Mutating a nanobody against glutaredoxin

The target is glutaredoxin from Candidatus Marinimicrobia.

Target sequence: MKEGLKREQNTKIDVKLFVTNLCPQCVIAIDRIDRIARNNKQIDVEIVNVSNGSAGAQQFEKLTDTPYFLIQEKYVVPGTSSENYILNALKTAGAIV

Starting nanobody, numbered sequentially along its chain: DVQLVESGGGLVQAGGSLRLSCAASGFSLGFYYMYWGRQAPGKGREWVSGIRGSDGSTAYASSVKGRFTISRDNAKNTLYLQMNNLKPEDTALYYCVKNGLIILTPSGVYETDPYWGQGTQVTVSS

In silico complex, binder last:
């Protein structure tokens, strides 16, 4: 049997929403994930703005057009997706009801 | 553009140590599952060790557990593999790997391939 570091069981679902400045579709995506998060407290949402860099700023891969979600470091969902599709993706990734 | 550049390989006697580095660009490695793979001559690619971006949790192949330590420095966007007590069986080309993703869209589900660097050679003499 393979031995390794036992990862602490974690019920929180990591969700990052990548956005840009001056982006009406990003506003809609934020509103949708905010609504989902209010009803699903196990979701941990971070908004990541990729428009502005500074010295030492994070580098961002363009996986698809912004806005997009990265869920559990594995699942990518377009931010223009319907609220129901985002919910279904969260169920796939992190077992929300 | 994604780029992974491995370094720190070399020739070392059995029982020795090496530290591999992987400089990442085009993405922030702290957002993704990152791992080291290796390929010995005439053999397939083998997963060695991985680190989760979100919580930094680590995992190791049984053949290297207790001898190798994966780590990262997000500020430098660099992944490391500390290799101690090296054995001739560890001789391989070592690759830094950005894990593949699953893209979920209403029109389809797509998997991306993992991105592999060019590798750094580790040769362990007896």
């Amino acid at each position: 049997m393979k031995e390794g570091l036992k990862r602490e069981q974690n019920t929180k679902i990591d969700v990052k929403l990548f956005v840009t400045n001056l982006c009406p579709q990003c506003v809609i995506a934020i509103d949708r994930i905010d609504r989902i998060a209010r009803n699903n407290k196990q979701i941990d949402v971070e908004i990541v703005n990729v428009s502005n860099g500074s010295a030492g700023a994070q580098q961002f891969e363009k996986l698809t057009d912004t806005p997009y979600f990265l869920i559990q470091e594995k699942y990518v969902v377009p931010g223009t997706s319907s609220e129901n599709y985002i919910l279904n993706a969260l169920k796939t990734a992190g077992a929300i009801v | 553009d994604v780029q992974l550049v491995e370094s720190g390989g070399g020739l070392v006697q059995a029982g020795g140590s090496l530290r591999l580095s992987c400089a990442a660009s085009g993405f922030s490695l702290g957002f993704y599952y990152m791992y080291w793979g290796r390929q010995a001559p005439g053999k397939g690619r083998e997963w060695v060790s991985g680190i989760r971006g979100s919580d930094g949790s680590t995992a190791y192949a049984s053949s290297v557990k207790g001898r190798f330590t994966i780590s990262r420095d997000n500020a430098k966007n660099t992944l490391y593999l500390q290799m101690n007590n090296l054995k001739p069986e560890d001789t391989a080309l070592y690759y830094c790997v950005k894990n593949g993703l699953i893209i979920l869209t209403p029109s389809g589900v797509y998997e991306t391939d993992p991105y592999w660097g060019q590798g750094t050679q580790v040769t362990v003499s007896s």

All structures and binding effects described here are computed, and none is measured.

1. The first candidate mutates Ser28 to Gln in CDR1 and Leu101 to Asn in CDR3, and is predicted to be neutral. Position 28 loses its hydrogen bonds to target Gln59. Asn101 gives up target Leu63 but hydrogen-bonds to the target's Lys74 backbone. The pose shifts and binder Ile103 picks up Leu63, so gains may offset losses. The starting design stays.

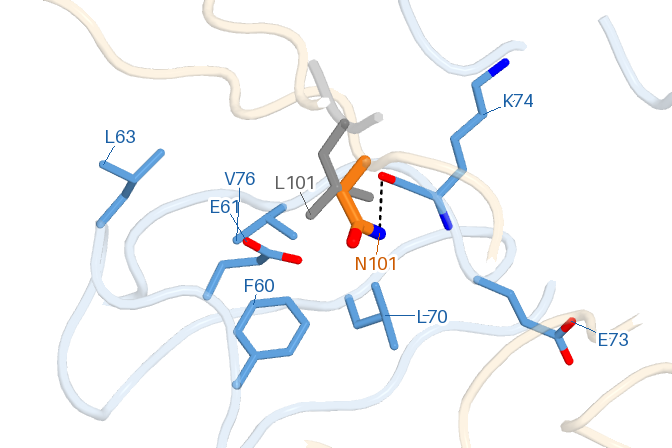
Leu101 to Asn near target Leu63, Lys74 and Val76, with the old side chain gray, the new one orange and target residues blue. Only one of the repeated predictions is pictured each time, with dashes for its possible hydrogen bonds; the description keeps to bonds found in a majority of the models.

2. With Phe27 to Asn and Phe31 to Leu, both in CDR1, the modelled interaction gets weaker. Asn27 settles against target Glu61, but Leu31 keeps target Phe18 and Phe60 while losing Lys16 and Val48. Binder Gly26 also loses its hydrogen bond to target Gln59. Either mutation could be responsible.

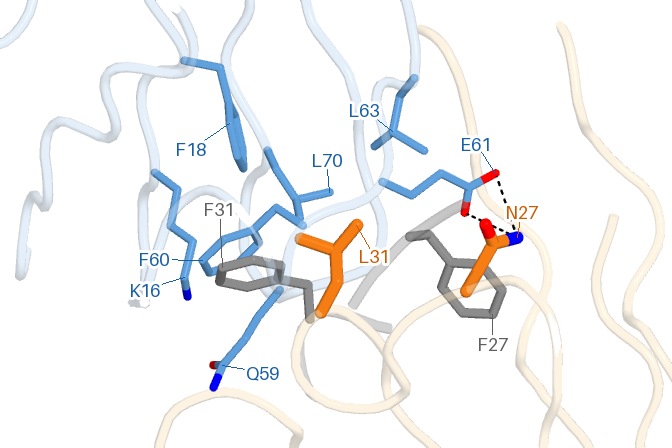
Phe27 to Asn and Phe31 to Leu, with target Lys16, Phe18, Phe60 and Glu61.

3. Ser54 to Lys in CDR2, with Ile102 to Tyr in CDR3, is predicted to be deleterious. Ser54 normally hydrogen-bonds to target Glu73, and Ile102 pairs its backbone with the target strand at Lys74 and Val76. The larger replacements may not fit, but no reliable complex emerges to show this.

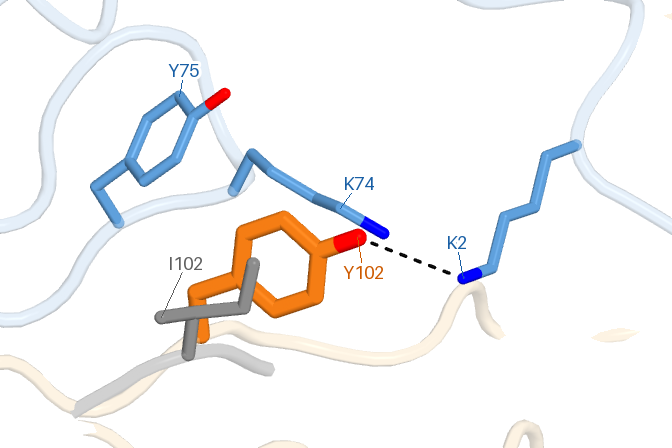
Ile102 to Tyr beside target Lys2, Lys74 and Tyr75.

4. Combining Tyr32 to Phe in CDR1 with Arg52 to Lys in CDR2 is predicted to be beneficial. In a shifted pose, Phe32 keeps target Leu70 and adds Phe60, hydrophobic neighbours that plausibly suit a ring without a hydroxyl. Arg52 lay against target Arg7, and Lys52 escapes that like-charge pairing. This becomes the best design so far.

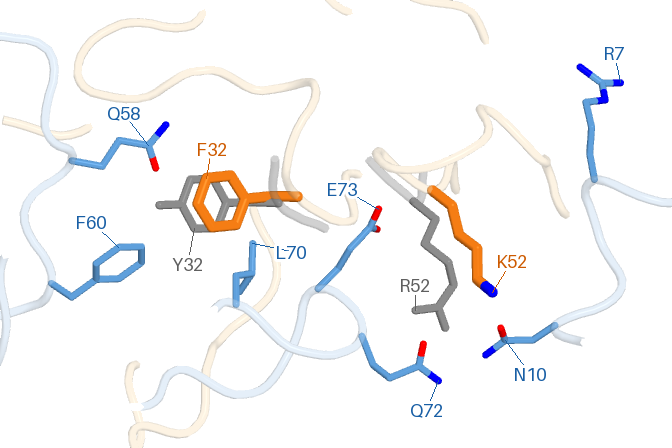
Tyr32 to Phe and Arg52 to Lys, with target Arg7, Phe60, Leu70 and Glu73.

5. Next come Phe31 to Glu in CDR1 and Leu104 to Met in CDR3, and the predicted effect is strongly negative. The pose shifts, and Glu31 loses the ring's packing against target Lys16, Phe18 and Val48, a largely nonpolar patch that probably disfavors a carboxylate. Met104 keeps its backbone pairing with target Val76 but trades target Val77 for Tyr85.

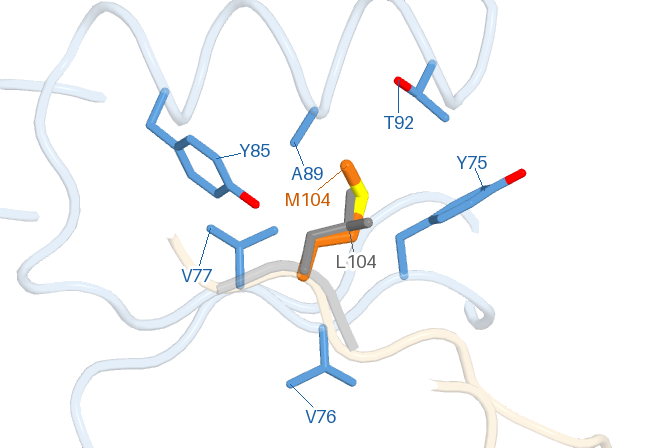
Leu104 to Met among target Tyr75, Val77, Tyr85 and Ala89.

6. The candidate carrying Phe32 back to Tyr and, in CDR3, Ile103 to Ala is expected to be a weaker binder. Tyr32 touches the same target residues as Phe. Ala103, however, hardly reaches the hydrophobic target surface of Phe60, Leu63 and Val76 that Ile covered, which is the more visible loss.

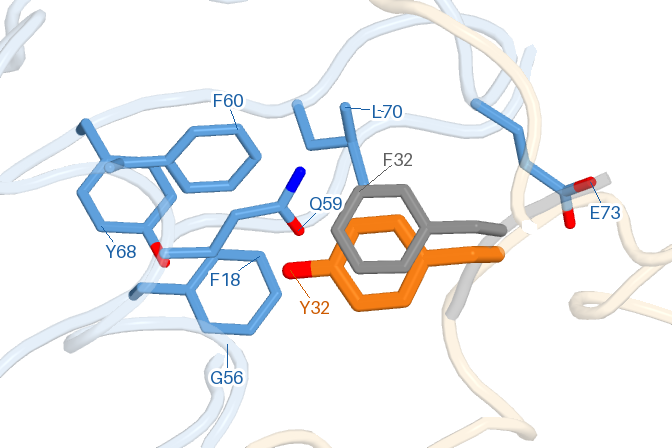
Phe32 to Tyr near target Phe60 and Leu70.

7. Gly53 to Asn in CDR2 and Leu104 to Ile together make the modelled interaction much weaker. Asn53 keeps the backbone hydrogen bond to target Glu73, but neighbouring Ser54 loses its side-chain bond to that residue. Ile104 loses target Val77, perhaps because it branches closer to the backbone. These changes seem modest for so large a drop.

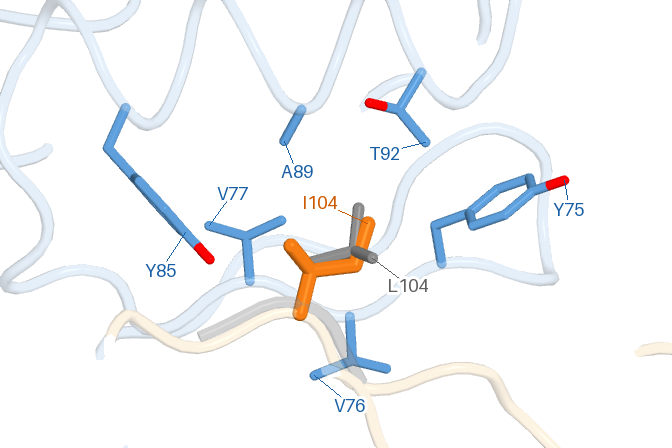
Leu104 to Ile, with target Tyr75, Val77 and Ala89.

8. Phe31 to Leu returns, now with Asn99 to Arg in CDR3, and the pair is predicted to be advantageous. Asn99 only grazed target Lys74. In a shifted pose, Arg99 packs against it despite their like charges, forms a salt bridge with target Glu3 and hydrogen-bonds to the target's Glu73 backbone. Leu31 loses target Val48, so the arginine seems the likelier contributor. Both are carried forward.

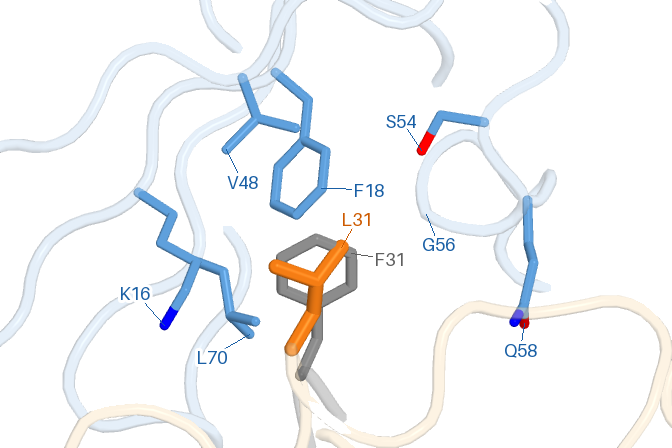
Phe31 to Leu near target Lys16, Phe18 and Val48.

9. Mutating Tyr33 to Asn in CDR1, with Arg99 to Val and Pro106 to Trp in CDR3, is predicted to be very damaging. The original residues met target Glu3 (Tyr33 and Arg99) and Tyr85 (Pro106). Valine cannot form the salt bridge, but the complex is too uncertain to apportion blame.

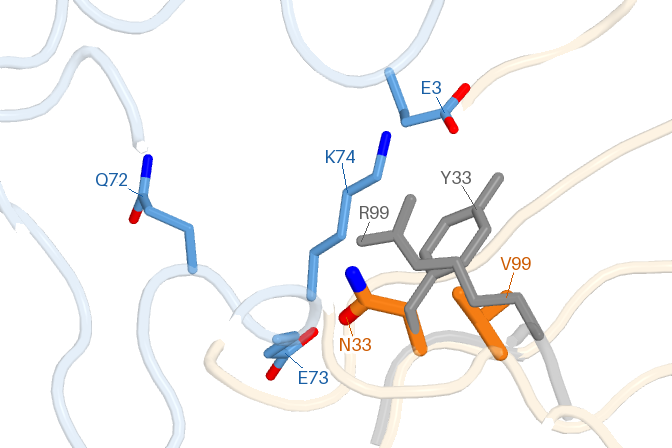
Arg99 to Val and Tyr33 to Asn, laid onto the earlier pose near target Glu3 and Lys74.

10. For Ser28 to Thr and Tyr35 to Phe in CDR1, plus Gly53 to Ala, the predicted effect is positive. Thr28 remains peripheral, and Ala53 preserves the backbone bond to target Glu73. Where Tyr35 had no stable contact, Phe35 rests against target Met1 and Glu3, and framework Trp116 also reaches Met1. Better packing around the target's N-terminus may explain the gain. This is now the best design so far.

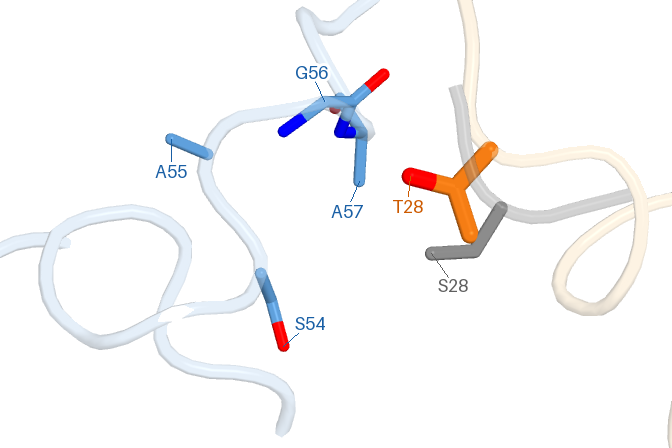
Ser28 to Thr beside target Ser54, Ala55 and Gly56.

11. Leu31 to Pro, with Pro106 to Leu and Thr112 to Ser in CDR3, gives what is expected to be a much weaker binder. Pro31 exchanges target Val48 for Lys16 and Phe18, while Leu106 largely leaves target Tyr85. Position 112 stays outside the interface. Binder Phe35 and Trp47 lose contacts with target Glu3, suggesting that adding and removing prolines disturbs more than their immediate neighbours.

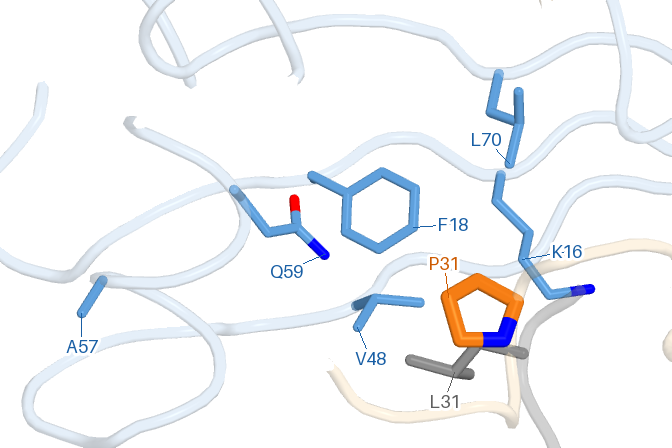
Leu31 to Pro, with target Lys16, Phe18 and Val48.

12. Leu31 to Ile alongside Leu104 to Gln is predicted to be strongly deleterious. Leu31 lay against target Val48, and Leu104 against target Tyr75 and Val77. A polar amide probably suits the latter site poorly, although without a dependable pose Ile31 cannot be excused.

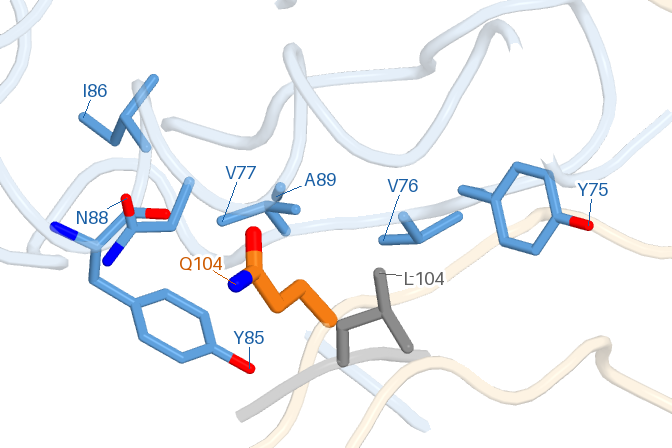
Leu104 to Gln, laid onto the earlier pose near target Tyr75 and Val77.

13. When Phe27 goes to Gly and Phe32 to Leu, the modelled interaction gets weaker. Leu32 leaves target Leu70 for Gln59 and Phe60. Binder Thr28 gains contacts, but Leu31, Leu101 and Ile103 lose target Val48, Leu70 and Val76, respectively. Phe27 had no lasting target contact, so any role it plays may be in shaping CDR1.

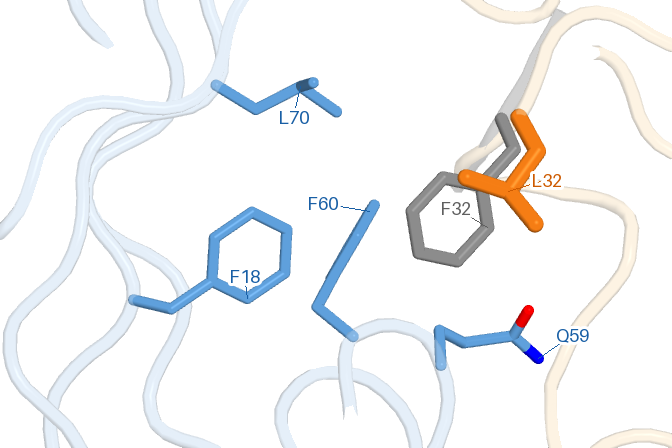
Phe32 to Leu among target Gln59, Phe60 and Leu70.

14. Leu104 to Asp and Thr105 to Glu, adjacent in CDR3, have a strongly negative predicted effect. No trustworthy binding geometry is found. These positions covered target Tyr75, Val77 and Pro78, where burying carboxylates would presumably be costly.

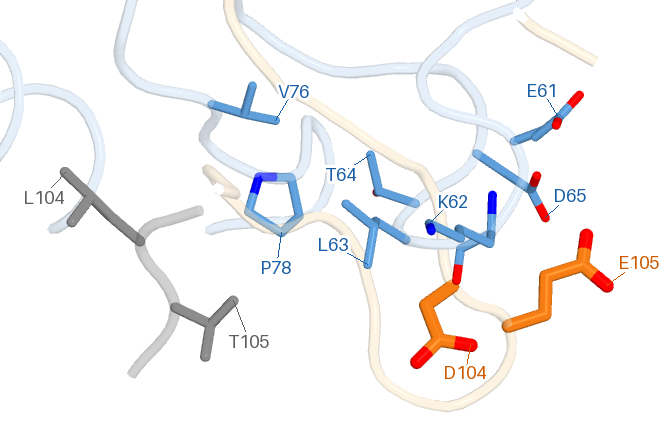
Leu104 to Asp and Thr105 to Glu, laid onto the earlier pose near target Val76 and Pro78.

15. The pairing of Arg99 to Asp with Ile102 to Met is predicted to be highly damaging. Asp99 forms a salt bridge with target Lys74, but the bridge to target Glu3 goes, as do the contacts of binder Tyr33 and Phe35 with Glu3. Met102 keeps its backbone pairing but no longer packs against Lys74. Complementing that lysine's charge apparently does not repay these losses.

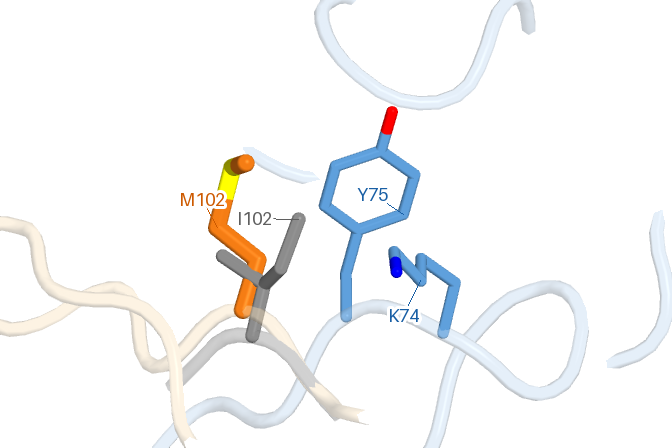
Ile102 to Met beside target Lys74 and Tyr75.

16. Reverting Phe32 to Tyr and Arg99 to Asn is expected to give a weaker binder. Tyr32 still meets target Leu70. Asn99 loses the salt bridge, while binder Tyr33 and Phe35 let go of the target's N-terminus, which suggests that arginine helps hold that segment in place.

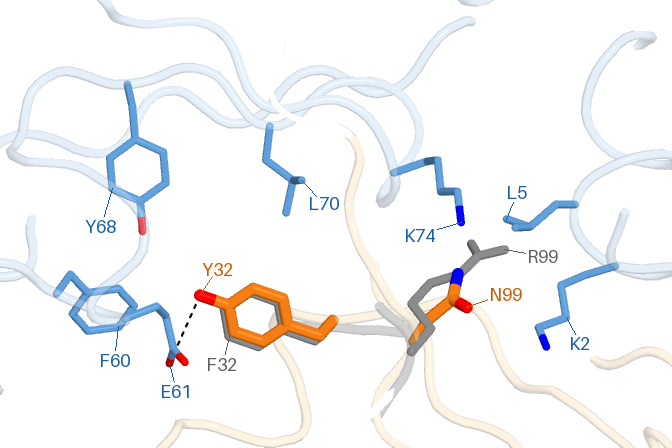
Phe32 to Tyr and Arg99 to Asn, with target Phe60, Leu70 and Lys74.

The best design overall is candidate 10, which carries Ser28 to Thr, Phe31 to Leu, Tyr32 to Phe, Tyr35 to Phe, Arg52 to Lys, Gly53 to Ala and Asn99 to Arg. It is expected to be a much stronger binder than the starting design, and its interface is modelled with confidence.

Final sequence: DVQLVESGGGLVQAGGSLRLSCAASGFTLGLFYMFWGRQAPGKGREWVSGIKASDGSTAYASSVKGRFTISRDNAKNTLYLQMNNLKPEDTALYYCVKRGLIILTPSGVYETDPYWGQGTQVTVSS

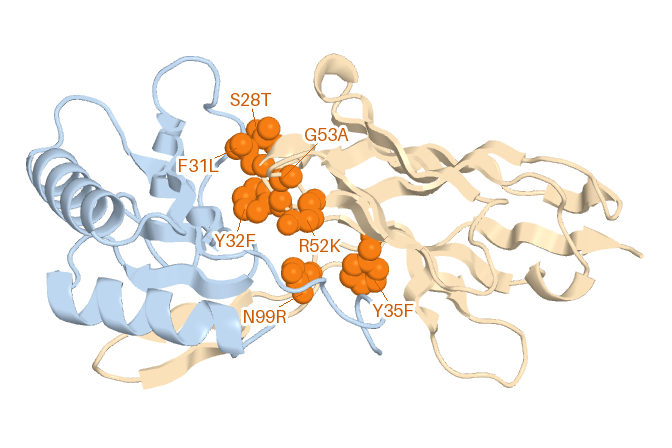
The final complex, with the target pale blue, the binder pale orange and side chains that differ from the start as orange spheres.

The predictions favor a hydrophobic CDR3 running along the target strand from Lys74 to Pro78. Binder Ile102 and Leu104 supply the backbone pairing, Leu101 and Ile103 cover the target's nonpolar surface around Val76, and Thr105 and Pro106 meet the helix at target Tyr85. Every candidate replacing Leu104 fares much worse, even with another hydrophobic residue, whereas one with Asn101 is tolerated.

Around that core, they favor Arg99 reaching target Glu3, Phe35 against the target's N-terminus, Phe32 on target Leu70, and Leu or Phe at binder position 31. In CDR2, they favor small residues at 53 and 54 that hydrogen-bond to target Glu73, and no arginine beside target Arg7. They argue against acidic residues at binder positions 31, 99, 104 and 105, shrinking Ile103, and replacing Ile102 or Pro106. Because mutations always come in groups here, each single-position preference remains an inference.